The target is the DksA C4-type domain-containing protein.

Target sequence: MSEPGILLTARALVLHDLAARGFDDAVTVSALEDAVAERQWWLDQWPDGAEHIAGLVAQDMQDRLTDSGVRWPRCTACDDLNDHELRIEPELGPDPHWVCERAGISVSRLGQLT

Starting nanobody, numbered sequentially rather than by an antibody scheme: QVQLVESGGGMVQPGGSLRLSCAASGFTVSDYSMSWVRRAPGKGPEWVSSISGRRGRTLYADSVKGRFTISRDNAKNTLYLQMNSLKPEDTALYYCAKFDVYYGTISVDWGQGTQVTVSS

Predicted starting complex, target first:
């Protein structure tokens, strides 16, 4: 698979999960393009990191949304009294999943939020 | 003007510890993704660790996870790398870097680096 295919796949998975929670406006899509551009640069420097890209783009979007005061994706899988967001696991590695740390459960694969 | 000045490198024996500092000026460290990157002799750059902007999410390369800790002191506008259980393969010139992306344009600022040498 070419390098552009890896980044396009990561973009598609993360965009799906953003849209699943109503974050598909132009400002959010622009932030996603910037996150993808940063990981394109990162991958060019460290090509062995290709399997990390999808999970990293998701986490970068969490960081960018947090900087804007937005919590994404909110956990709906547990009875925790406080709102919290899901985490990507593994932080570095293939096959990233959304995980609820509070309940210790995997909610879905990246790209499959409902 | 963005400036990044690394310090705290030196010679240590295997198993030793060092703390690297990166004093930043011209920007607020907690507003940007900051990284440590190292270059071993005769090798290209290797990403070591990152800390995200306001959220402060930390990430580590597998080769250093559990041994190195990235942190920052916002009052001093300084990034740190605590390096424990040092190994000869950690020998490198260590740089801090500031990442910024604005409408698809990448900007990376580097310091001059600080040398870490691990030898028995």
């Amino acid at each position: 698979m070419s390098e552009p295919g890896i980044l396009l796949t990561a973009r598609a998975l993360v965009l799906h999960d953003l849209a699943a929670r109503g974050f598909d406006d132009a400002v959010t899509v622009s932030a996603l393009e910037d996150a993808v551009a940063e990981r394109q640069w990162w991958l060019d420097q460290w090509p062995d990191g290709a399997e990390h890209i999808a999970g990293l783009v998701a986490q970068d979007m969490q960081d960018r949304l947090t900087d804007s005061g937005v919590r994404w994706p909110r956990c709906t899988a547990c009875d925790d009294l406080n709102d919290h967001e899901l985490r990507i696991e593994p932080e570095l590695g293939p096959d990233p999943h959304w995980v609820c740390e509070r309940a210790g459960i995997s909610v879905s694969r990246l790209g499959q939020l409902t | 003007q963005v400036q990044l000045v690394e310090s705290g490198g030196g010679m240590v024996q295997p198993g030793g510890s060092l703390r690297l500092s990166c004093a930043a000026s011209g920007f607020t460290v907690s507003d940007y993704s900051m990284s440590w990157v190292r270059r071993a002799p005769g090798k290209g750059p290797e990403w070591v660790s990152s800390i995200s902007g306001r959220r402060g999410r930390t990430l580590y390369a597998d080769s250093v996870k559990g041994r190195f800790t990235i942190s920052r002191d916002n009052a001093k506008n300084t990034l740190y790398l605590q390096m424990n259980s040092l190994k000869p393969e950690d020998t490198a010139l260590y740089y801090c870097a500031k990442f910024d992306v604005y409408y698809g344009t990448i900007s990376v600022d580097w310091g001059q680096g600080t040398q870490v040498t691990v030898s028995s």

All structures and binding outcomes here are computed predictions, and none comes from an experiment.

The first design makes the mutation Val108Trp in the binder's CDR3 loop, where valine rests against the target's Trp41. By the score, it is far inferior to the starting sequence. The tryptophan still meets Trp41, so no lost contact explains the drop, though its bulk may fit poorly. The start remains the parent sequence, which is replaced only when a design outranks it.

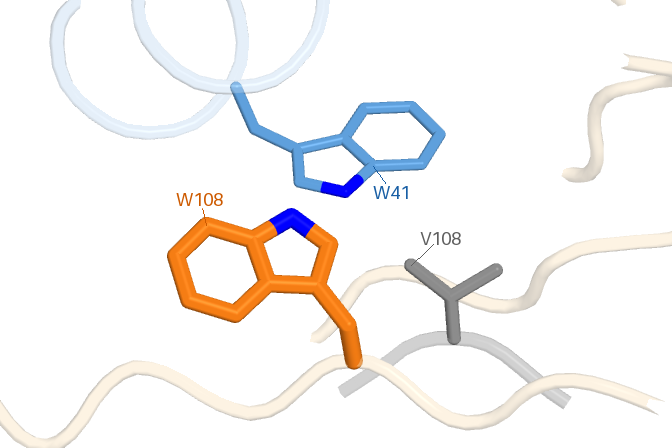
Val108Trp beside target Trp41, with the old side chain in gray, the new one in orange and the target in blue. In every panel, a dashed line is a polar contact in that particular model; a bond that most other predictions lack is treated as absent in the text.

Val101Glu changes a CDR3 residue that lies against the target's Asp34. This mutation is expected to hurt greatly. The binder can no longer be placed on the target with confidence, plausibly because glutamate brings a negative charge up to an acidic surface.

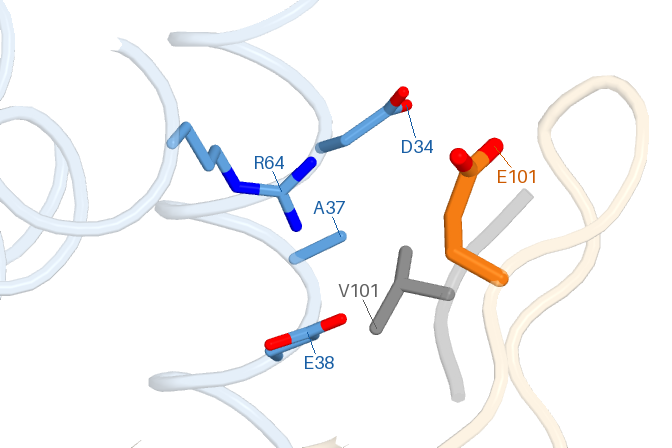
Val101Glu with target Asp34, Ala37, Glu38 and Arg64.

One position along, Tyr102Ser replaces a tyrosine that only grazes the target's Asp34. The design is superior by the score and becomes the parent sequence. Serine makes equally little contact, so the contacts do not explain the gain, but the tyrosine appears dispensable.

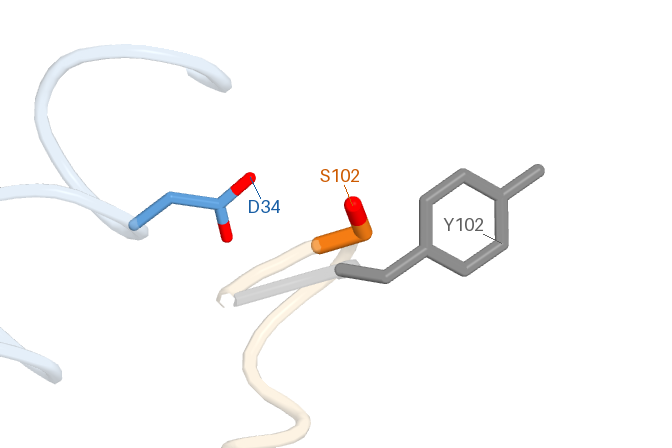
Tyr102Ser near target Asp34.

In CDR2, Arg55Met alters an arginine that lies against the target's Gln62, Asp63 and Thr66 and forms salt bridges with Asp63 and Glu85. The score rates it far inferior to the parent sequence. Methionine keeps only the Thr66 contact, and the binder's Ser52 also loses touch with Asp63. Methionine is long and flexible but uncharged, which points to the missing salt bridges as the likely cost.

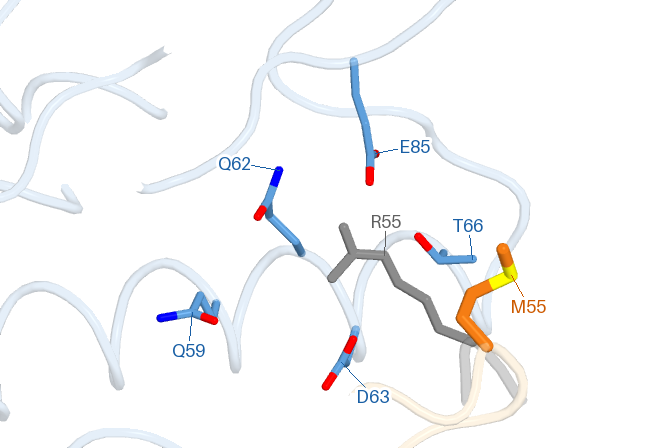
Arg55Met with target Gln62, Asp63, Thr66 and Glu85.

Ser33Gln lengthens a CDR1 side chain that just brushes the target's Glu38. It is expected to hurt badly. Glutamine makes only glancing contact with target Glu38 and Arg39, while the binder's framework Val37 comes away from target Trp46. The longer residue may disturb how the binder sits while offering little in return.

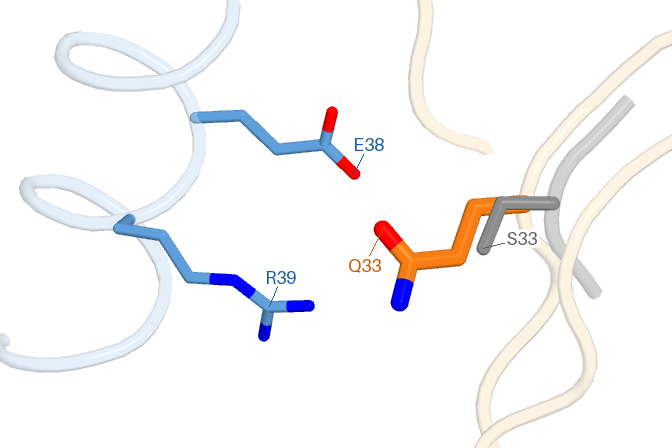
Ser33Gln near target Glu38 and Arg39.

Leu59Gly removes a CDR2 side chain that nestles against the target's loop residues Glu91 and Leu92. This design scores as far inferior. Glycine has no lasting contact with the target, suggesting that leucine's nonpolar surface is needed to reach this loop.

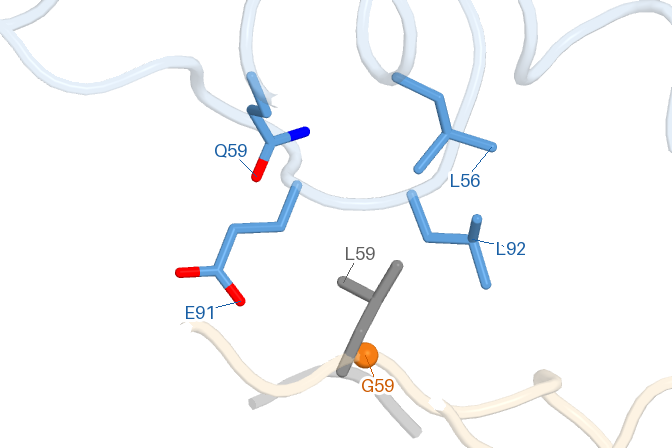
Leu59Gly with target Leu56, Gln59, Glu91 and Leu92.

Val108Tyr returns to the binder valine resting on target Trp41. The mutation is expected to hurt. Tyrosine scarcely meets Trp41, and the binder's Ile106 loses its contacts with target Ala37 and Trp41, although binder Val101 gains a backbone hydrogen bond to target Arg64. Taken with the tryptophan result, this suggests that a compact side chain fits here better than a large ring.

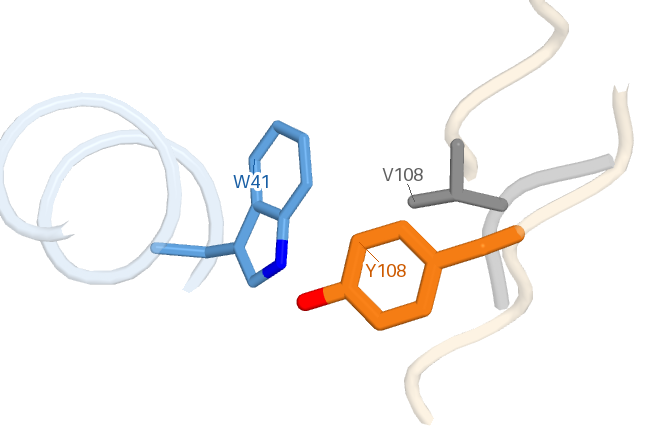
Val108Tyr beside target Trp41.

Gly53Val adds a side chain at a CDR2 position with no consistent target contact. By the score, the result is inferior to the parent sequence. Valine skims the target's Asp63 and Asp67, and binder Arg54 gains a salt bridge to Asp67. Meanwhile binder Arg55 leaves target Gln62, and binder Ile106 trades target Ala37 for Glu38. These mixed changes give no clear cause, though a branched residue may sit awkwardly in this loop.

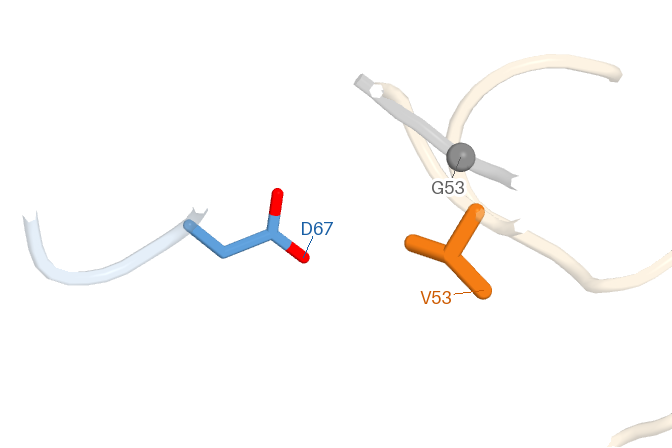
Gly53Val near target Asp67.

Arg55Ile puts a branched hydrophobic residue in place of the arginine that pairs with the target's Asp63 and Glu85. It is expected to hurt severely. No reliable bound arrangement emerges, consistent with this acidic patch needing a positive partner.

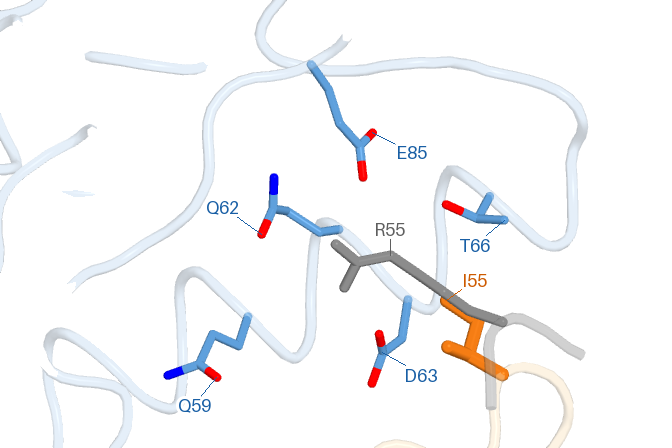
Arg55Ile with target Gln62, Asp63, Thr66 and Glu85.

Arg57Tyr changes another CDR2 arginine. This one forms salt bridges with the target's Asp60 and Asp63, touches and hydrogen-bonds to its Gln59, and sits near the like charge of its Arg39. The design is far inferior by the score. Its placement on the target is uncertain, and losing the salt bridges probably outweighs any relief from repulsion by Arg39.

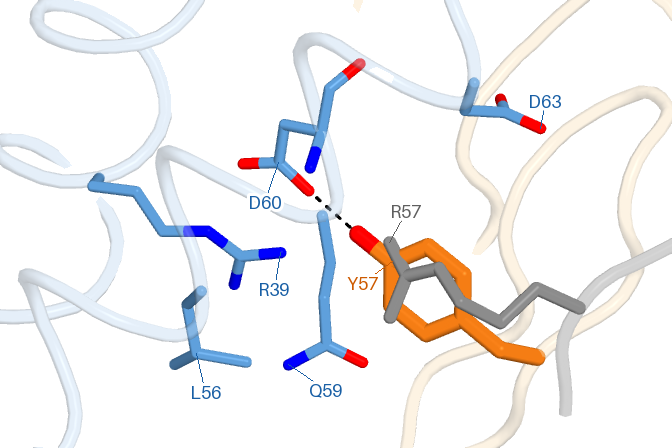
Arg57Tyr with target Arg39, Gln59, Asp60 and Asp63.

Gly104Ala adds a methyl group to a CDR3 residue whose backbone hydrogen-bonds to the target's Asp34. The score marks it as inferior. That bond survives, and the only contact lost is elsewhere, between binder Arg55 and target Gln62. Glycine can adopt backbone angles that strain other residues, and the loop may rely on that freedom.

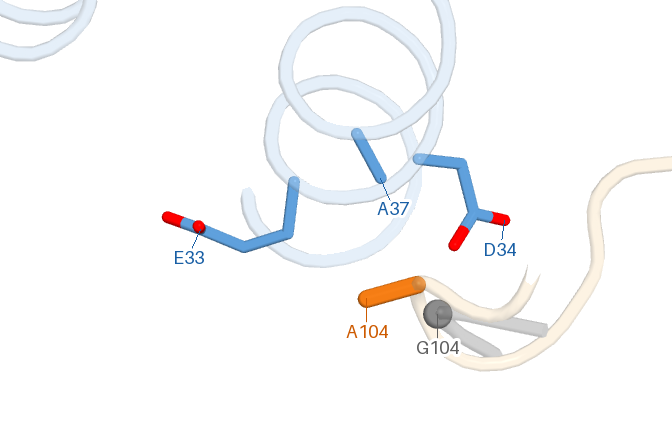
Gly104Ala with target Glu33, Asp34 and Ala37.

Gly104Ser places a small polar residue at the same site, where glycine's backbone bonds to target Asp34. This is also expected to hurt. Serine keeps the backbone bond and adds a side-chain hydrogen bond to Asp34, while binder Ile106 gains contact with target Glu38. Extra contacts need not make a better design, and here they may fail to repay the cost of replacing glycine.

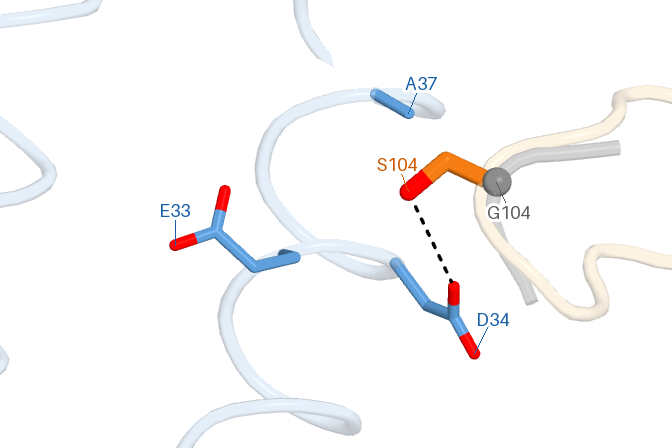
Gly104Ser with target Glu33, Asp34 and Ala37.

Val101Glu now appears on the parent sequence carrying Ser102, in which the valine touches both Asp34 and Glu38 of the target. Once again, the design is far inferior by the score. It has no dependable docked structure, and repulsion from those acidic residues remains the likely reason.

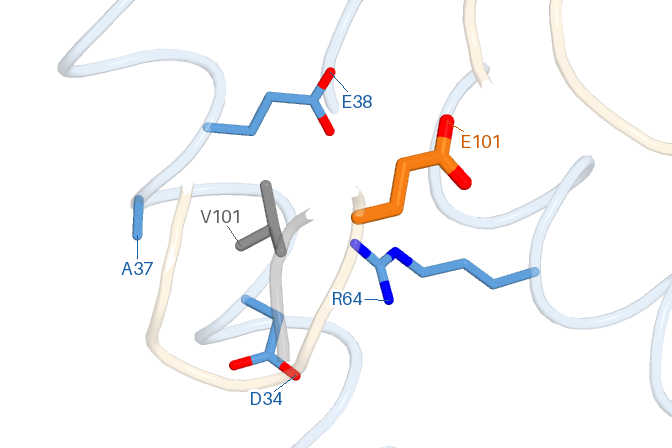
Val101Glu among target Asp34, Ala37, Glu38 and Arg64.

Ile106Ala shortens a CDR3 side chain that lies across the target's Ala37 and Trp41. The score is essentially unchanged, and the parent sequence is kept. Alanine has no stable target contact. Elsewhere, binder Ser33 gains a hydrogen bond to target Glu38 and binder Ala97 meets Trp41, while binder Val37 and Pro45 let go of target Trp46 and binder Arg55 leaves target Gln62. The interface seems to resettle, with gains offsetting losses.

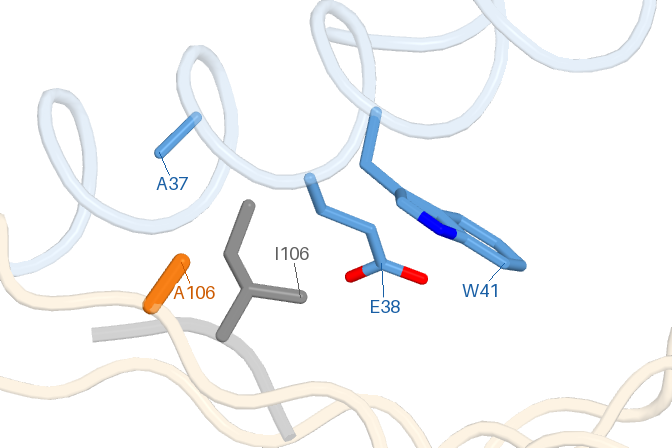
Ile106Ala with target Ala37, Glu38 and Trp41.

Arg55Ser swaps the arginine bridging target Asp63 and Glu85 for a short polar residue. The mutation is expected to hurt a great deal. The complex cannot be modelled confidently, and with methionine, isoleucine and serine all faring poorly, the position appears to need a positive charge with long reach.

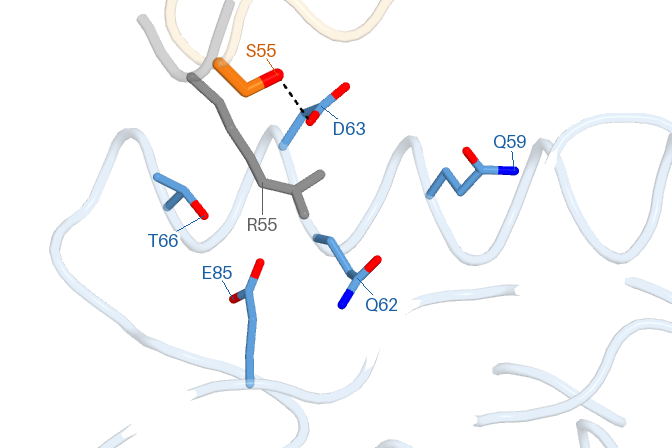
Arg55Ser with target Gln62, Asp63, Thr66 and Glu85.

Arg57His replaces the arginine that engages the target's Gln59, Asp60 and Asp63. Against the parent sequence, it scores as far inferior. No trustworthy binding geometry is found. Histidine is shorter and mostly uncharged at neutral pH, so it probably cannot sustain the salt bridges.

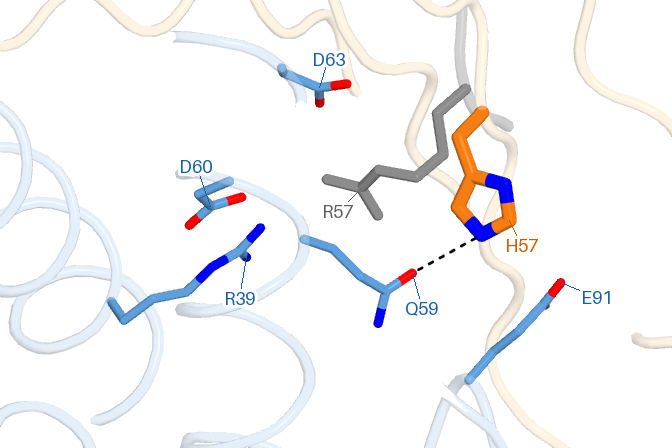
Arg57His with target Arg39, Gln59, Asp60 and Asp63.

Ile106Val trims a single carbon from the binder side chain that touches target Ala37 and Trp41. It is expected to help, and it joins Ser102 in the parent sequence. Valine keeps both contacts, and the binder's Ser35 and Phe99 now reach target Trp42. Binder Arg55 exchanges its packing against target Gln62 for a hydrogen bond to that residue's backbone. Valine may be small enough to let the surfaces settle together while keeping the contacts that alanine gives up.

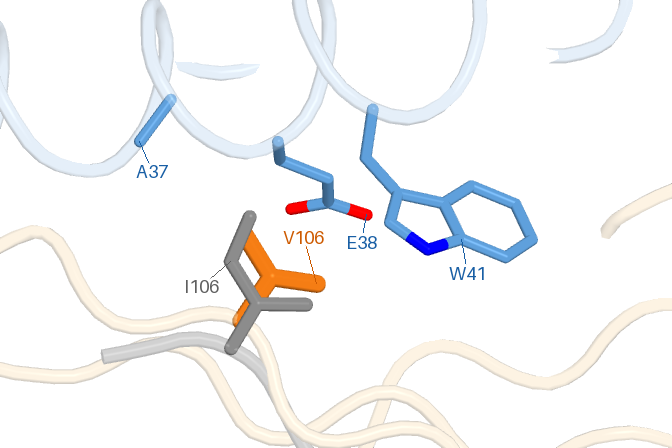
Ile106Val with target Ala37, Glu38 and Trp41.

Ser102His changes the CDR3 serine that lightly brushes target Asp34. The design scores about level with the parent sequence, so serine stays. Histidine also hardly reaches Asp34, which suggests a peripheral position with room for more than one kind of residue.

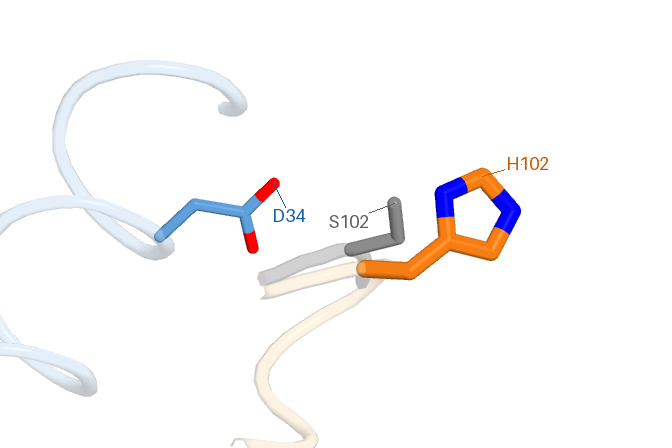
Ser102His near target Asp34.

Gly53Pro puts a rigid ring in place of the CDR2 glycine, which has no persistent contact with the target. This design is superior by the score and becomes the parent sequence. Proline makes no steady contact either, but neighboring Arg54 forms a salt bridge with target Asp67 in place of a hydrogen bond to its backbone. Binder Arg55 loses its bond to the backbone of target Gln62. The same salt bridge appears with Gly53Val, so it cannot alone explain the gain. Proline may instead hold the loop in a useful shape that valine does not favor.

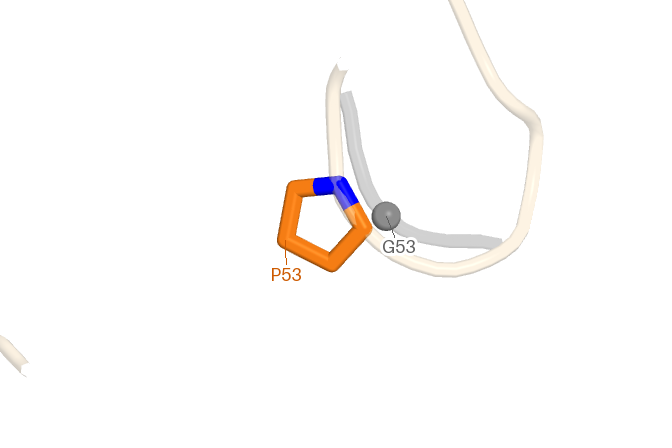
Gly53Pro, with no target residue near enough to be drawn.

The best design overall combines Gly53Pro, Tyr102Ser and Ile106Val. It is far superior to the start by the score, and its interface is predicted with confidence.

Final sequence: QVQLVESGGGMVQPGGSLRLSCAASGFTVSDYSMSWVRRAPGKGPEWVSSISPRRGRTLYADSVKGRFTISRDNAKNTLYLQMNSLKPEDTALYYCAKFDVSYGTVSVDWGQGTQVTVSS

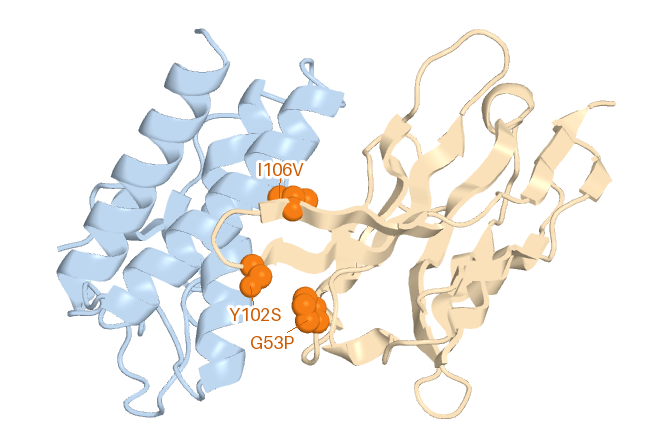
The whole final complex, with the target in pale blue, the binder in pale orange and the side chains that differ from the start as orange spheres.

Against this target, the predictions favor a binder with long, positively charged side chains in CDR2. In the best design, Arg55 and Arg57 both pair with the target's Asp63 and Glu85, and Arg54 pairs with its Asp67. Every replacement tried at 55 or 57 is expected to hurt greatly. The same loop does best with leucine at 59, reaching the target loop around Glu91, and proline at 53, probably for its shape.

In CDR3, the predictions favor compact hydrophobic side chains: Val101 against target Asp34 and Glu38, Val106 against target Ala37 and Trp41, and Val108 against Trp41. Glycine is preferred at 104, where its backbone and that of Tyr103 hydrogen-bond to Asp34, and serine or histidine serves at 102. The binder's Phe99 and Trp110 also cover Trp41, while its framework Val37, Pro45 and Trp47 meet target Trp46, with Trp47 extending to target Trp42 and Leu92. Those supporting positions are never mutated here, so their value is inferred from structure alone.

The predictions disfavor removing the charge at binder position 55 or 57, placing an acid at 101, putting a large aromatic ring at 108 and stripping the side chain from 59. They also weigh against glutamine at 33, valine at 53 and even a small side chain at 104.